The target was a DUF1104 domain-containing protein from Campylobacterales, possibly a single domain of it.

Target sequence: MKIIIAFLLACTISFAKTDYSEMSTQELIAIMGYVKKSEENKFNNELRSRIPTMNEKEKKEYLKNKKKQNK

Starting minibinder: SMEALIREIADMITDWGVNTAIYILENGYSIDEAEEIIYSNKSNVIQRVIALINRLAESEDERKELVVNSVIAIRTLSIPLLDLVKALKNQ

The predicted pose of the binder on its target:
Amino acid sequence: MKIIIAFLLACTISFAKTDYSEMSTQELIAIMGYVKKSEENKFNNELRSRIPTMNEKEKKEYLKNKKKQNK
Amino acid sequence: SMEALIREIADMITDWGVNTAIYILENGYSIDEAEEIIYSNKSNVIQRVIALINRLAESEDERKELVVNSVIAIRTLSIPLLDLVKALKNQ
Repeated sequence: MKIIIAFLLACTISFAKTDYSEMSTQELIAIMGYVKKSEENKFNNELRSRIPTMNEKEKKEYLKNKKKQNK
Repeated sequence: SMEALIREIADMITDWGVNTAIYILENGYSIDEAEEIIYSNKSNVIQRVIALINRLAESEDERKELVVNSVIAIRTLSIPLLDLVKALKNQ
């Protein structure tokens, strides 16, 4: 299991392309502030589309992470 | 180093998967309950991995790349984790 996970991490690091539409709202919120500049528009478009369906826990985490980004 | 940090991330994700599977099987949760437990516990391992990366990554680019890819790795591996639990319960 460890070797397979390390291999997958190495492979994903080698591939630059990310499909945010496959990620859950919880996962998108978790990576706020970590998306590289070339991907920010694509990421923000997907995250914005999720806002109407966020539950209360997700909204709270979203706002917390948004404040961290604004410093 | 980058290799060492990747190995620590893999260890953390592996420990999460093993401990989550053991917890589900020992407590006799149904498959529907197991799915919810895996989803709920995923948030905890994601936050722990992010904290590790923030501590040990040597550059902003490394930190960003590792966080995004680690979250993707956790998502990708949660599917086989549920399948493993299903297989073990059918024995």

All structures and changes in binding described here were predicted by computation, and none was measured.

Round 1 introduced p.Ser43His into the binder's second helix and was predicted to boost binding over the starting design. Ser43 had only grazed target Gln26, whereas His43 rested against target Glu61. The larger ring probably spanned a gap that serine was too short to cross, while remaining polar enough for these neighbours. This variant became the current lead.

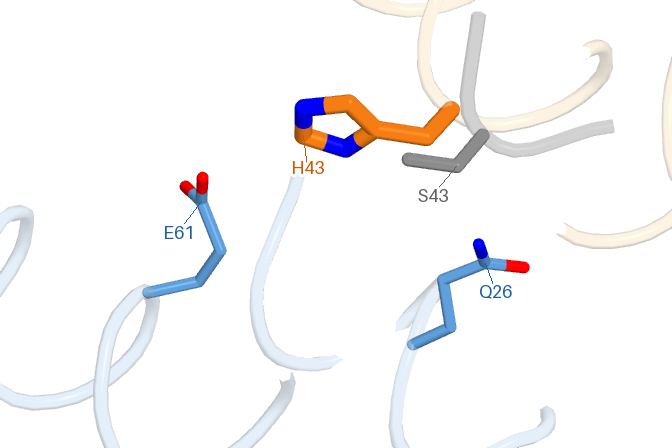
Binder p.Ser43His near target Gln26 and Glu61, with the old side chain in gray, the new one in orange and target residues in blue. In every panel, a dashed line is a polar contact in that particular model; the discussion ignores those that don't recur across predictions.

In round 2, p.Ile72Lys in the third helix improved the modelled interface. Ile72 had made only marginal contact with target Met23. Lys72 lay along target Thr18 and formed a hydrogen bond to the backbone of target Lys17. An exposed loop offers carbonyl groups that a flexible, amine-tipped side chain can reach and isoleucine cannot bond to, which may explain the gain. The mutation was carried forward with His43.

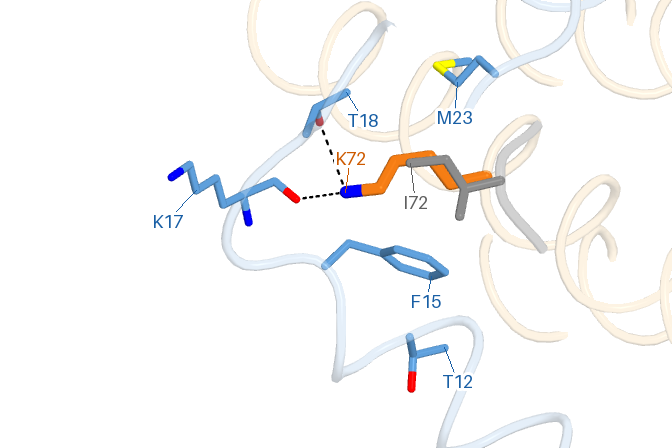
Binder p.Ile72Lys with target Lys17, Thr18 and Met23.

Round 3 tested p.Val67Ile, also in the third helix, which was expected to reduce affinity sharply. Both side chains sat against target Tyr34. Nearby, binder Val68 lost contact with that tyrosine, and binder Lys42 and Arg75 lost their packing against target Glu27 and Met23, respectively. In exchange, Lys42 hydrogen-bonded to target Gln26 and binder Val71 reached target Met23. The extra methyl group may have disturbed an already close fit. Val67 was retained.

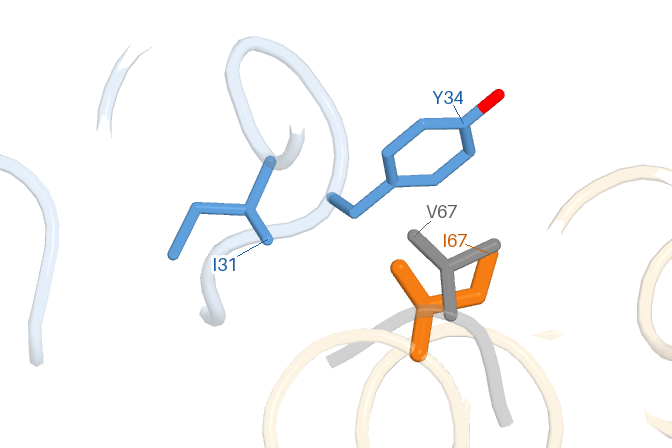
Binder p.Val67Ile beside target Ile31 and Tyr34.

With p.Tyr39Leu in the second helix, round 4 was predicted to diminish binding. Tyr39 had leaned on target Gln26, shared a backbone hydrogen bond with it, and also hydrogen-bonded to target Glu58. Leu39 kept no consistent contact with the target. Leucine is shorter and has neither the ring nor the hydroxyl, so it presumably could not span these polar residues. The current lead stayed as it was.

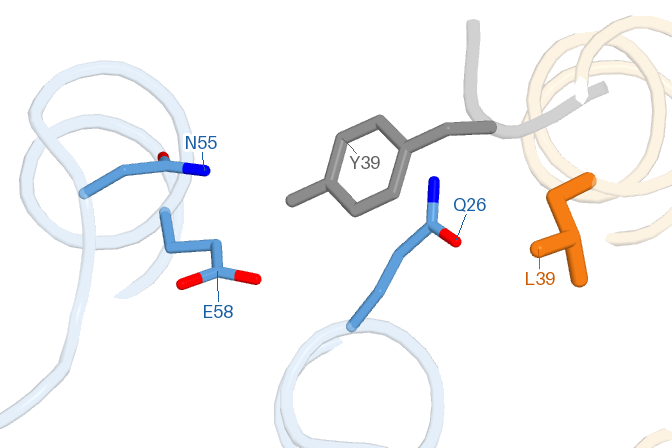
Binder p.Tyr39Leu with target Gln26, Asn55 and Glu58.

Round 5 placed p.Val68Leu in the third helix, and the modelled interface deteriorated. Val68 had nestled against target Ile31 and Tyr34, but Leu68 met target Thr18 instead, and the binder shifted. Binder Val67 picked up target Ile31, binder Thr76 reached target Thr12, and binder Lys72 moved its hydrogen bond from the backbone of target Lys17 to that of Ala16. The longer side chain apparently did not fit the hydrophobic site that valine occupied, and it was not kept.

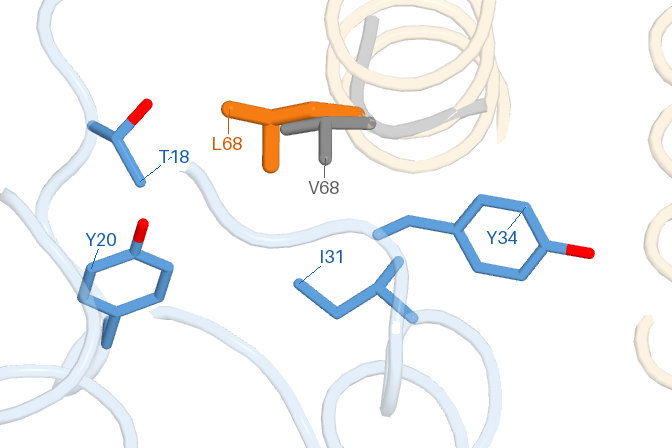
Binder p.Val68Leu among target Thr18, Tyr20, Ile31 and Tyr34.

The mutation in round 6, p.His43Glu in the second helix, was expected to reduce affinity. In the current lead, His43 lightly brushed target Gln26 and Glu61. Glu43 formed a salt bridge with target Lys57 but also brought its negative charge close to target Glu61, and binder Lys42 lost its packing against target Glu27. Repulsion plausibly outweighed the new ion pair, a cost that neither serine nor histidine would have paid. His43 remained.

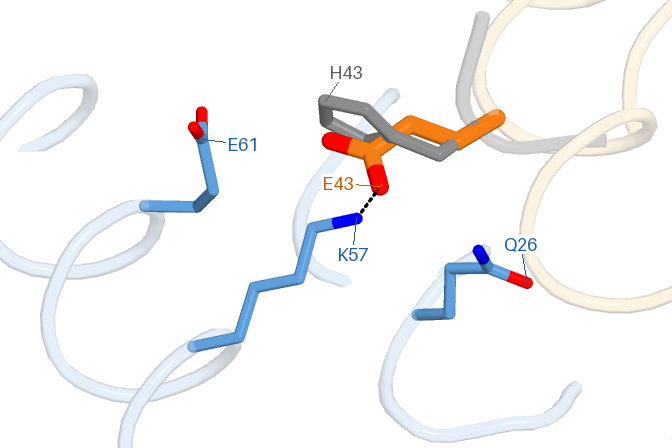
Binder p.His43Glu near target Gln26, Lys57 and Glu61.

In round 7, the third-helix mutation p.Lys72Arg was predicted to diminish binding. Arginine preserved the hydrogen bond to the backbone of target Lys17, but lay against target Thr12 and Met23 rather than Thr18. Binder Leu66 also gained contact with target Ile13. These contacts did not clearly explain the result, although the broad guanidinium group may have suited the loop less well than lysine's compact amine. The current lead kept Lys72.

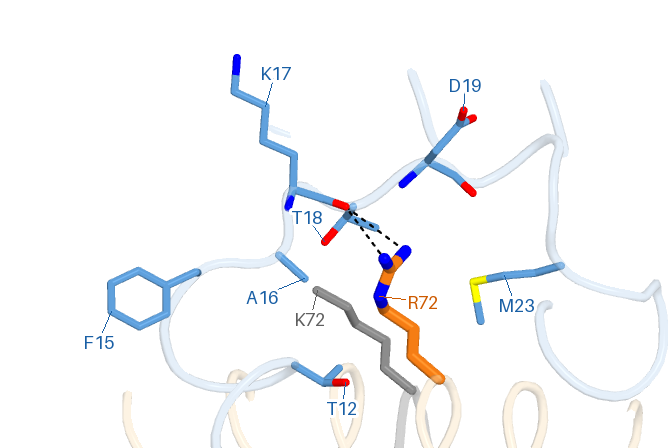
Binder p.Lys72Arg with target Thr12, Lys17, Thr18 and Met23.

Round 8 brought p.Lys64Trp to the third helix, and the modelled interface deteriorated severely. Lys64 had rested against target Tyr34. With tryptophan there, the binder could not be placed reliably on the target, so no new contacts could be assigned. One possible reason is that a rigid, bulky indole could not settle beside the tyrosine as a flexible lysine did. The variant was dropped.

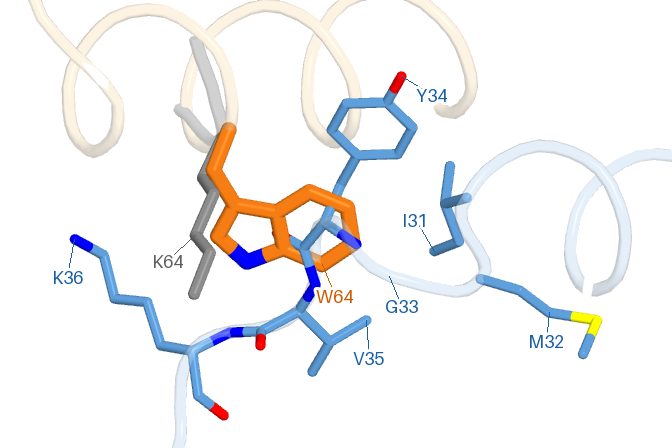
Binder p.Lys64Trp, laid onto the earlier design's pose, with target Gly33, Tyr34, Val35 and Lys36.

For round 9, p.Val71Glu in the same helix was expected to reduce affinity greatly. Val71 had been tucked against target Glu27 and Ile31, while the variant gave no dependable binding arrangement. A carboxylate here would probably have been partly buried between a hydrophobic side chain and another acid, losing water and meeting a like charge at once. Val71 was left in place.

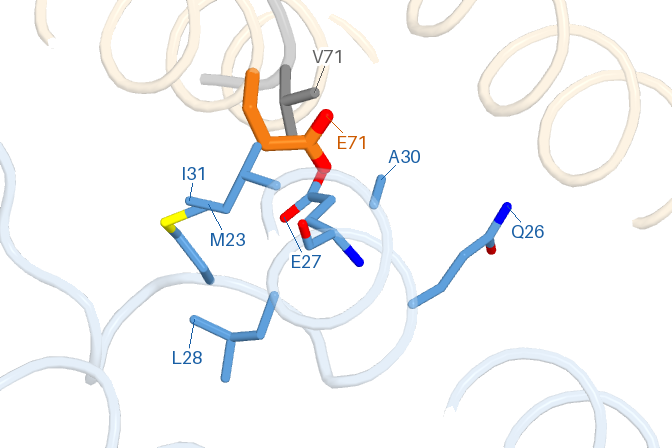
Binder p.Val71Glu with target Met23, Glu27, Ala30 and Ile31.

Round 10 tried p.Leu77Thr farther along the third helix, and predicted binding was essentially unchanged. Leu77 had no lasting target contact in the current lead, and Thr77 only skimmed target Phe7 and Ala10. The binder moved, bringing its Ile46 against target Ala30, while its Lys72 lost the hydrogen bond to the backbone of target Lys17. Neither side chain at position 77 seemed to contribute much, and the mutation was not adopted.

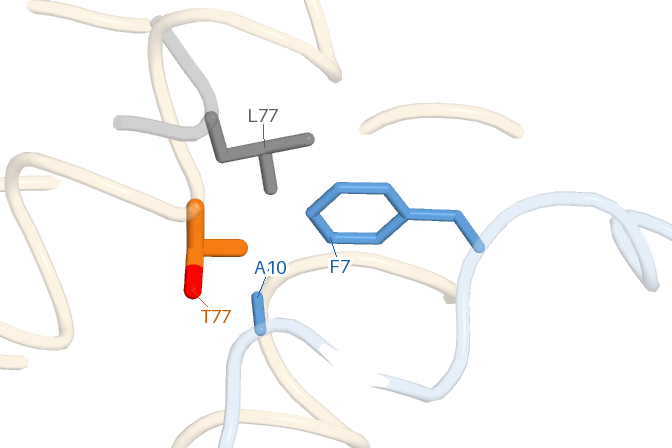
Binder p.Leu77Thr near target Phe7 and Ala10.

In round 11, p.Ile50Phe in the second helix was predicted to diminish binding substantially. Ile50 had fitted against target Ala30 and Tyr34, but the placement of the phenylalanine variant was too uncertain to interpret. Both residues are hydrophobic, so size and shape were the likelier problem, with the ring perhaps crowding the target helix. The current lead retained Ile50.

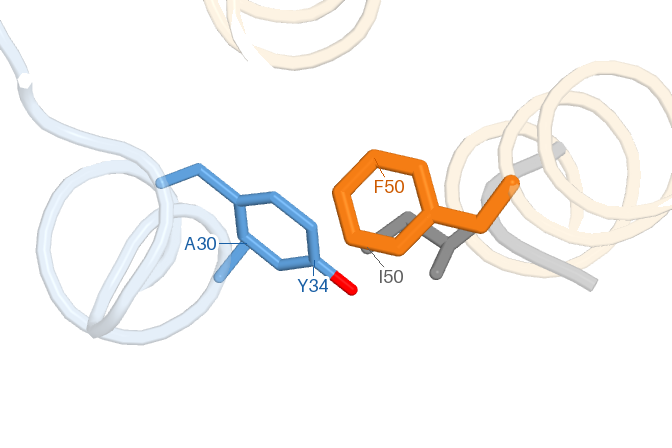
Binder p.Ile50Phe beside target Ala30 and Tyr34.

Round 12 introduced p.Pro80Lys into the third helix and was expected to enhance affinity. Neither residue held a persistent target contact at this stage, so direct interactions did not explain the gain. Elsewhere, binder Glu36 formed a salt bridge with target Lys57 and binder Lys42 hydrogen-bonded to target Gln26, while binder Lys72 released the backbone of target Lys17. Proline lacks the amide hydrogen used in helical hydrogen bonding, so replacing it may have made the helix more regular. Lys80 joined His43 and Lys72 in the current lead.

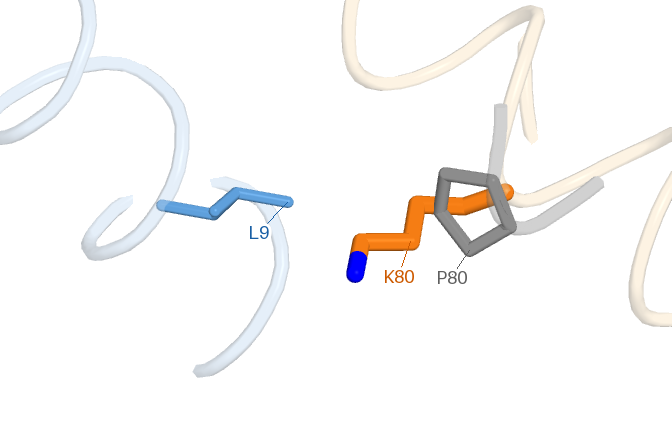
Binder p.Pro80Lys with target Leu9.

After p.Ala10Glu was made in the first helix in round 13, the modelled interface deteriorated. Binder Ala10 had no stable target contact in the current lead, and Glu10 merely grazed target Phe15 as the binder shifted. The Glu36 salt bridge and Lys42 hydrogen bond gained in round 12 both disappeared. Binder Val18 reached target Ala6, while binder Lys72 met target Met23 and switched its hydrogen bond with target Thr18 to that residue's backbone. The cost probably came from this wider rearrangement around a larger, charged residue. Alanine was kept.

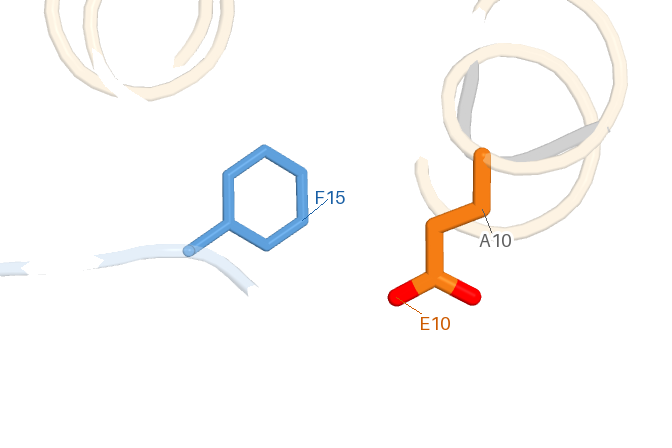
Binder p.Ala10Glu near target Phe15, with the old binder laid onto the new pose.

Round 14 repeated p.Tyr39Leu, now with Lys80 present, and it was again predicted to diminish binding. Tyr39 had packed against and hydrogen-bonded with target Gln26 and Glu58, whereas Leu39 kept only a faint touch on Gln26. The binder shifted and its Ile50 gained target Ala30, but it lost the Glu36 salt bridge to target Lys57, the Lys42 hydrogen bond to target Gln26 and the His43 contact with target Glu61. A loss in both backgrounds suggested that tyrosine anchored this part of the second helix, and it stayed.

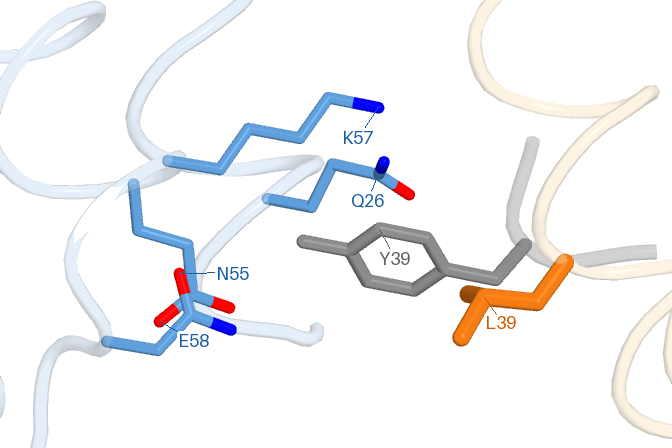
Binder p.Tyr39Leu with target Gln26, Asn55, Lys57 and Glu58.

In round 15, p.Leu77Gln in the third helix improved the modelled interface. Where Leu77 had lacked a regular partner, Gln77 lay against target Leu9 and hydrogen-bonded to its backbone. The binder repositioned so that, in its first helix, Ile6 met target Ile13 and Phe15 and Ile9 met target Ile13, although binder Lys42 gave up its hydrogen bond to target Gln26. Glutamine seemed to supply both the reach and the polar tip needed to hold this largely hydrophobic stretch by its backbone. The variant became the current lead.

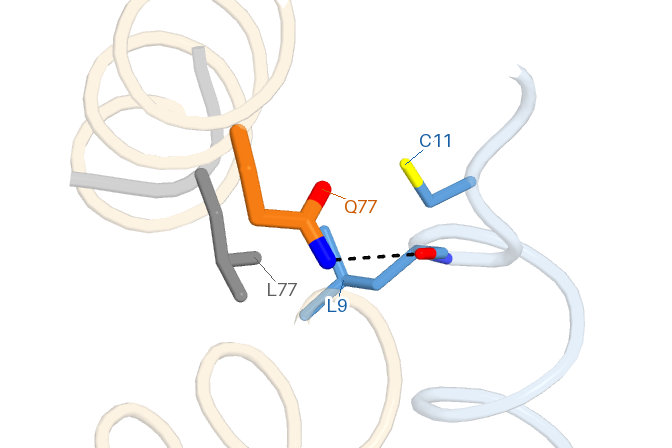
Binder p.Leu77Gln beside target Leu9 and Cys11.

Round 16 changed the same position with p.Gln77Thr, which was expected to reduce affinity markedly. Thr77 lost the backbone hydrogen bond and scarcely reached target Leu9. Binder Met2 parted from target Phe15, and binder Ile6 from target Ile13 and Phe15. New contacts from binder Ala21 to target Ile5, and from binder Lys72 and Arg75 to target Thr18, did not compensate. Together with round 10, this suggested that polarity without length was insufficient here. Gln77 was retained.

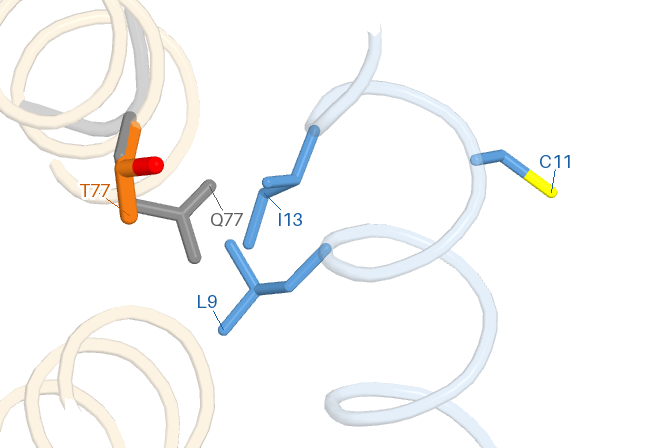
Binder p.Gln77Thr with target Leu9, Cys11 and Ile13.

The best design overall was the round 15 variant, carrying p.Ser43His, p.Ile72Lys, p.Leu77Gln and p.Pro80Lys. It was predicted to bind far better than the starting design, and its interface was modelled with confidence.

Final sequence: SMEALIREIADMITDWGVNTAIYILENGYSIDEAEEIIYSNKHNVIQRVIALINRLAESEDERKELVVNSVKAIRTQSIKLLDLVKALKNQ

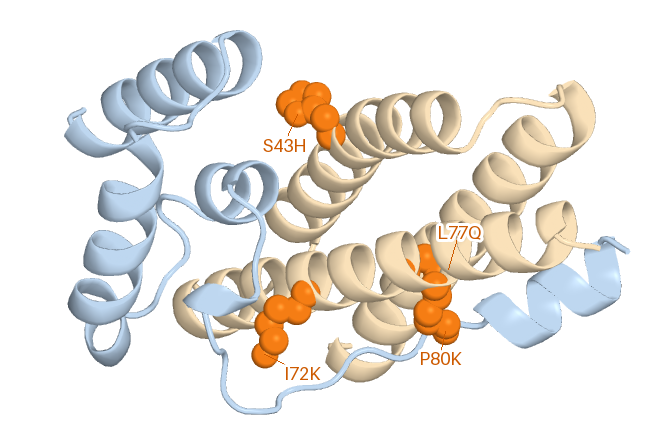
The whole final complex, with the target in pale blue, the binder in pale orange and side chains that differ from the start as orange spheres.

Against target Ala30, Ile31 and Tyr34, the predictions favored compact, branched hydrophobic residues: binder Ile50, Val67, Val68 and Val71, flanked by flexible Lys64. Around target Gln26, Glu27, Glu58 and Glu61, they favored a hydrogen-bonding tyrosine at binder position 39 and histidine at 43, although His43 held no firm contact in the final model, and binder Lys42 supplied a salt bridge to Glu27. Toward the target's N-terminus, they favored long, slender hydrogen-bond donors able to reach backbone. In the final model, binder Lys72, Gln77 and Lys80 bonded to the backbone of target Ala16, Leu9 and Ala10, respectively, while hydrophobic residues of the first helix covered target Cys11, Ile13 and Phe15. On the binder, the predictions argued against added bulk at 50, 64, 67 and 68, glutamate at 10, 43 and 71, leucine at 39, isoleucine or arginine at 72, leucine or threonine at 77, and proline at 80.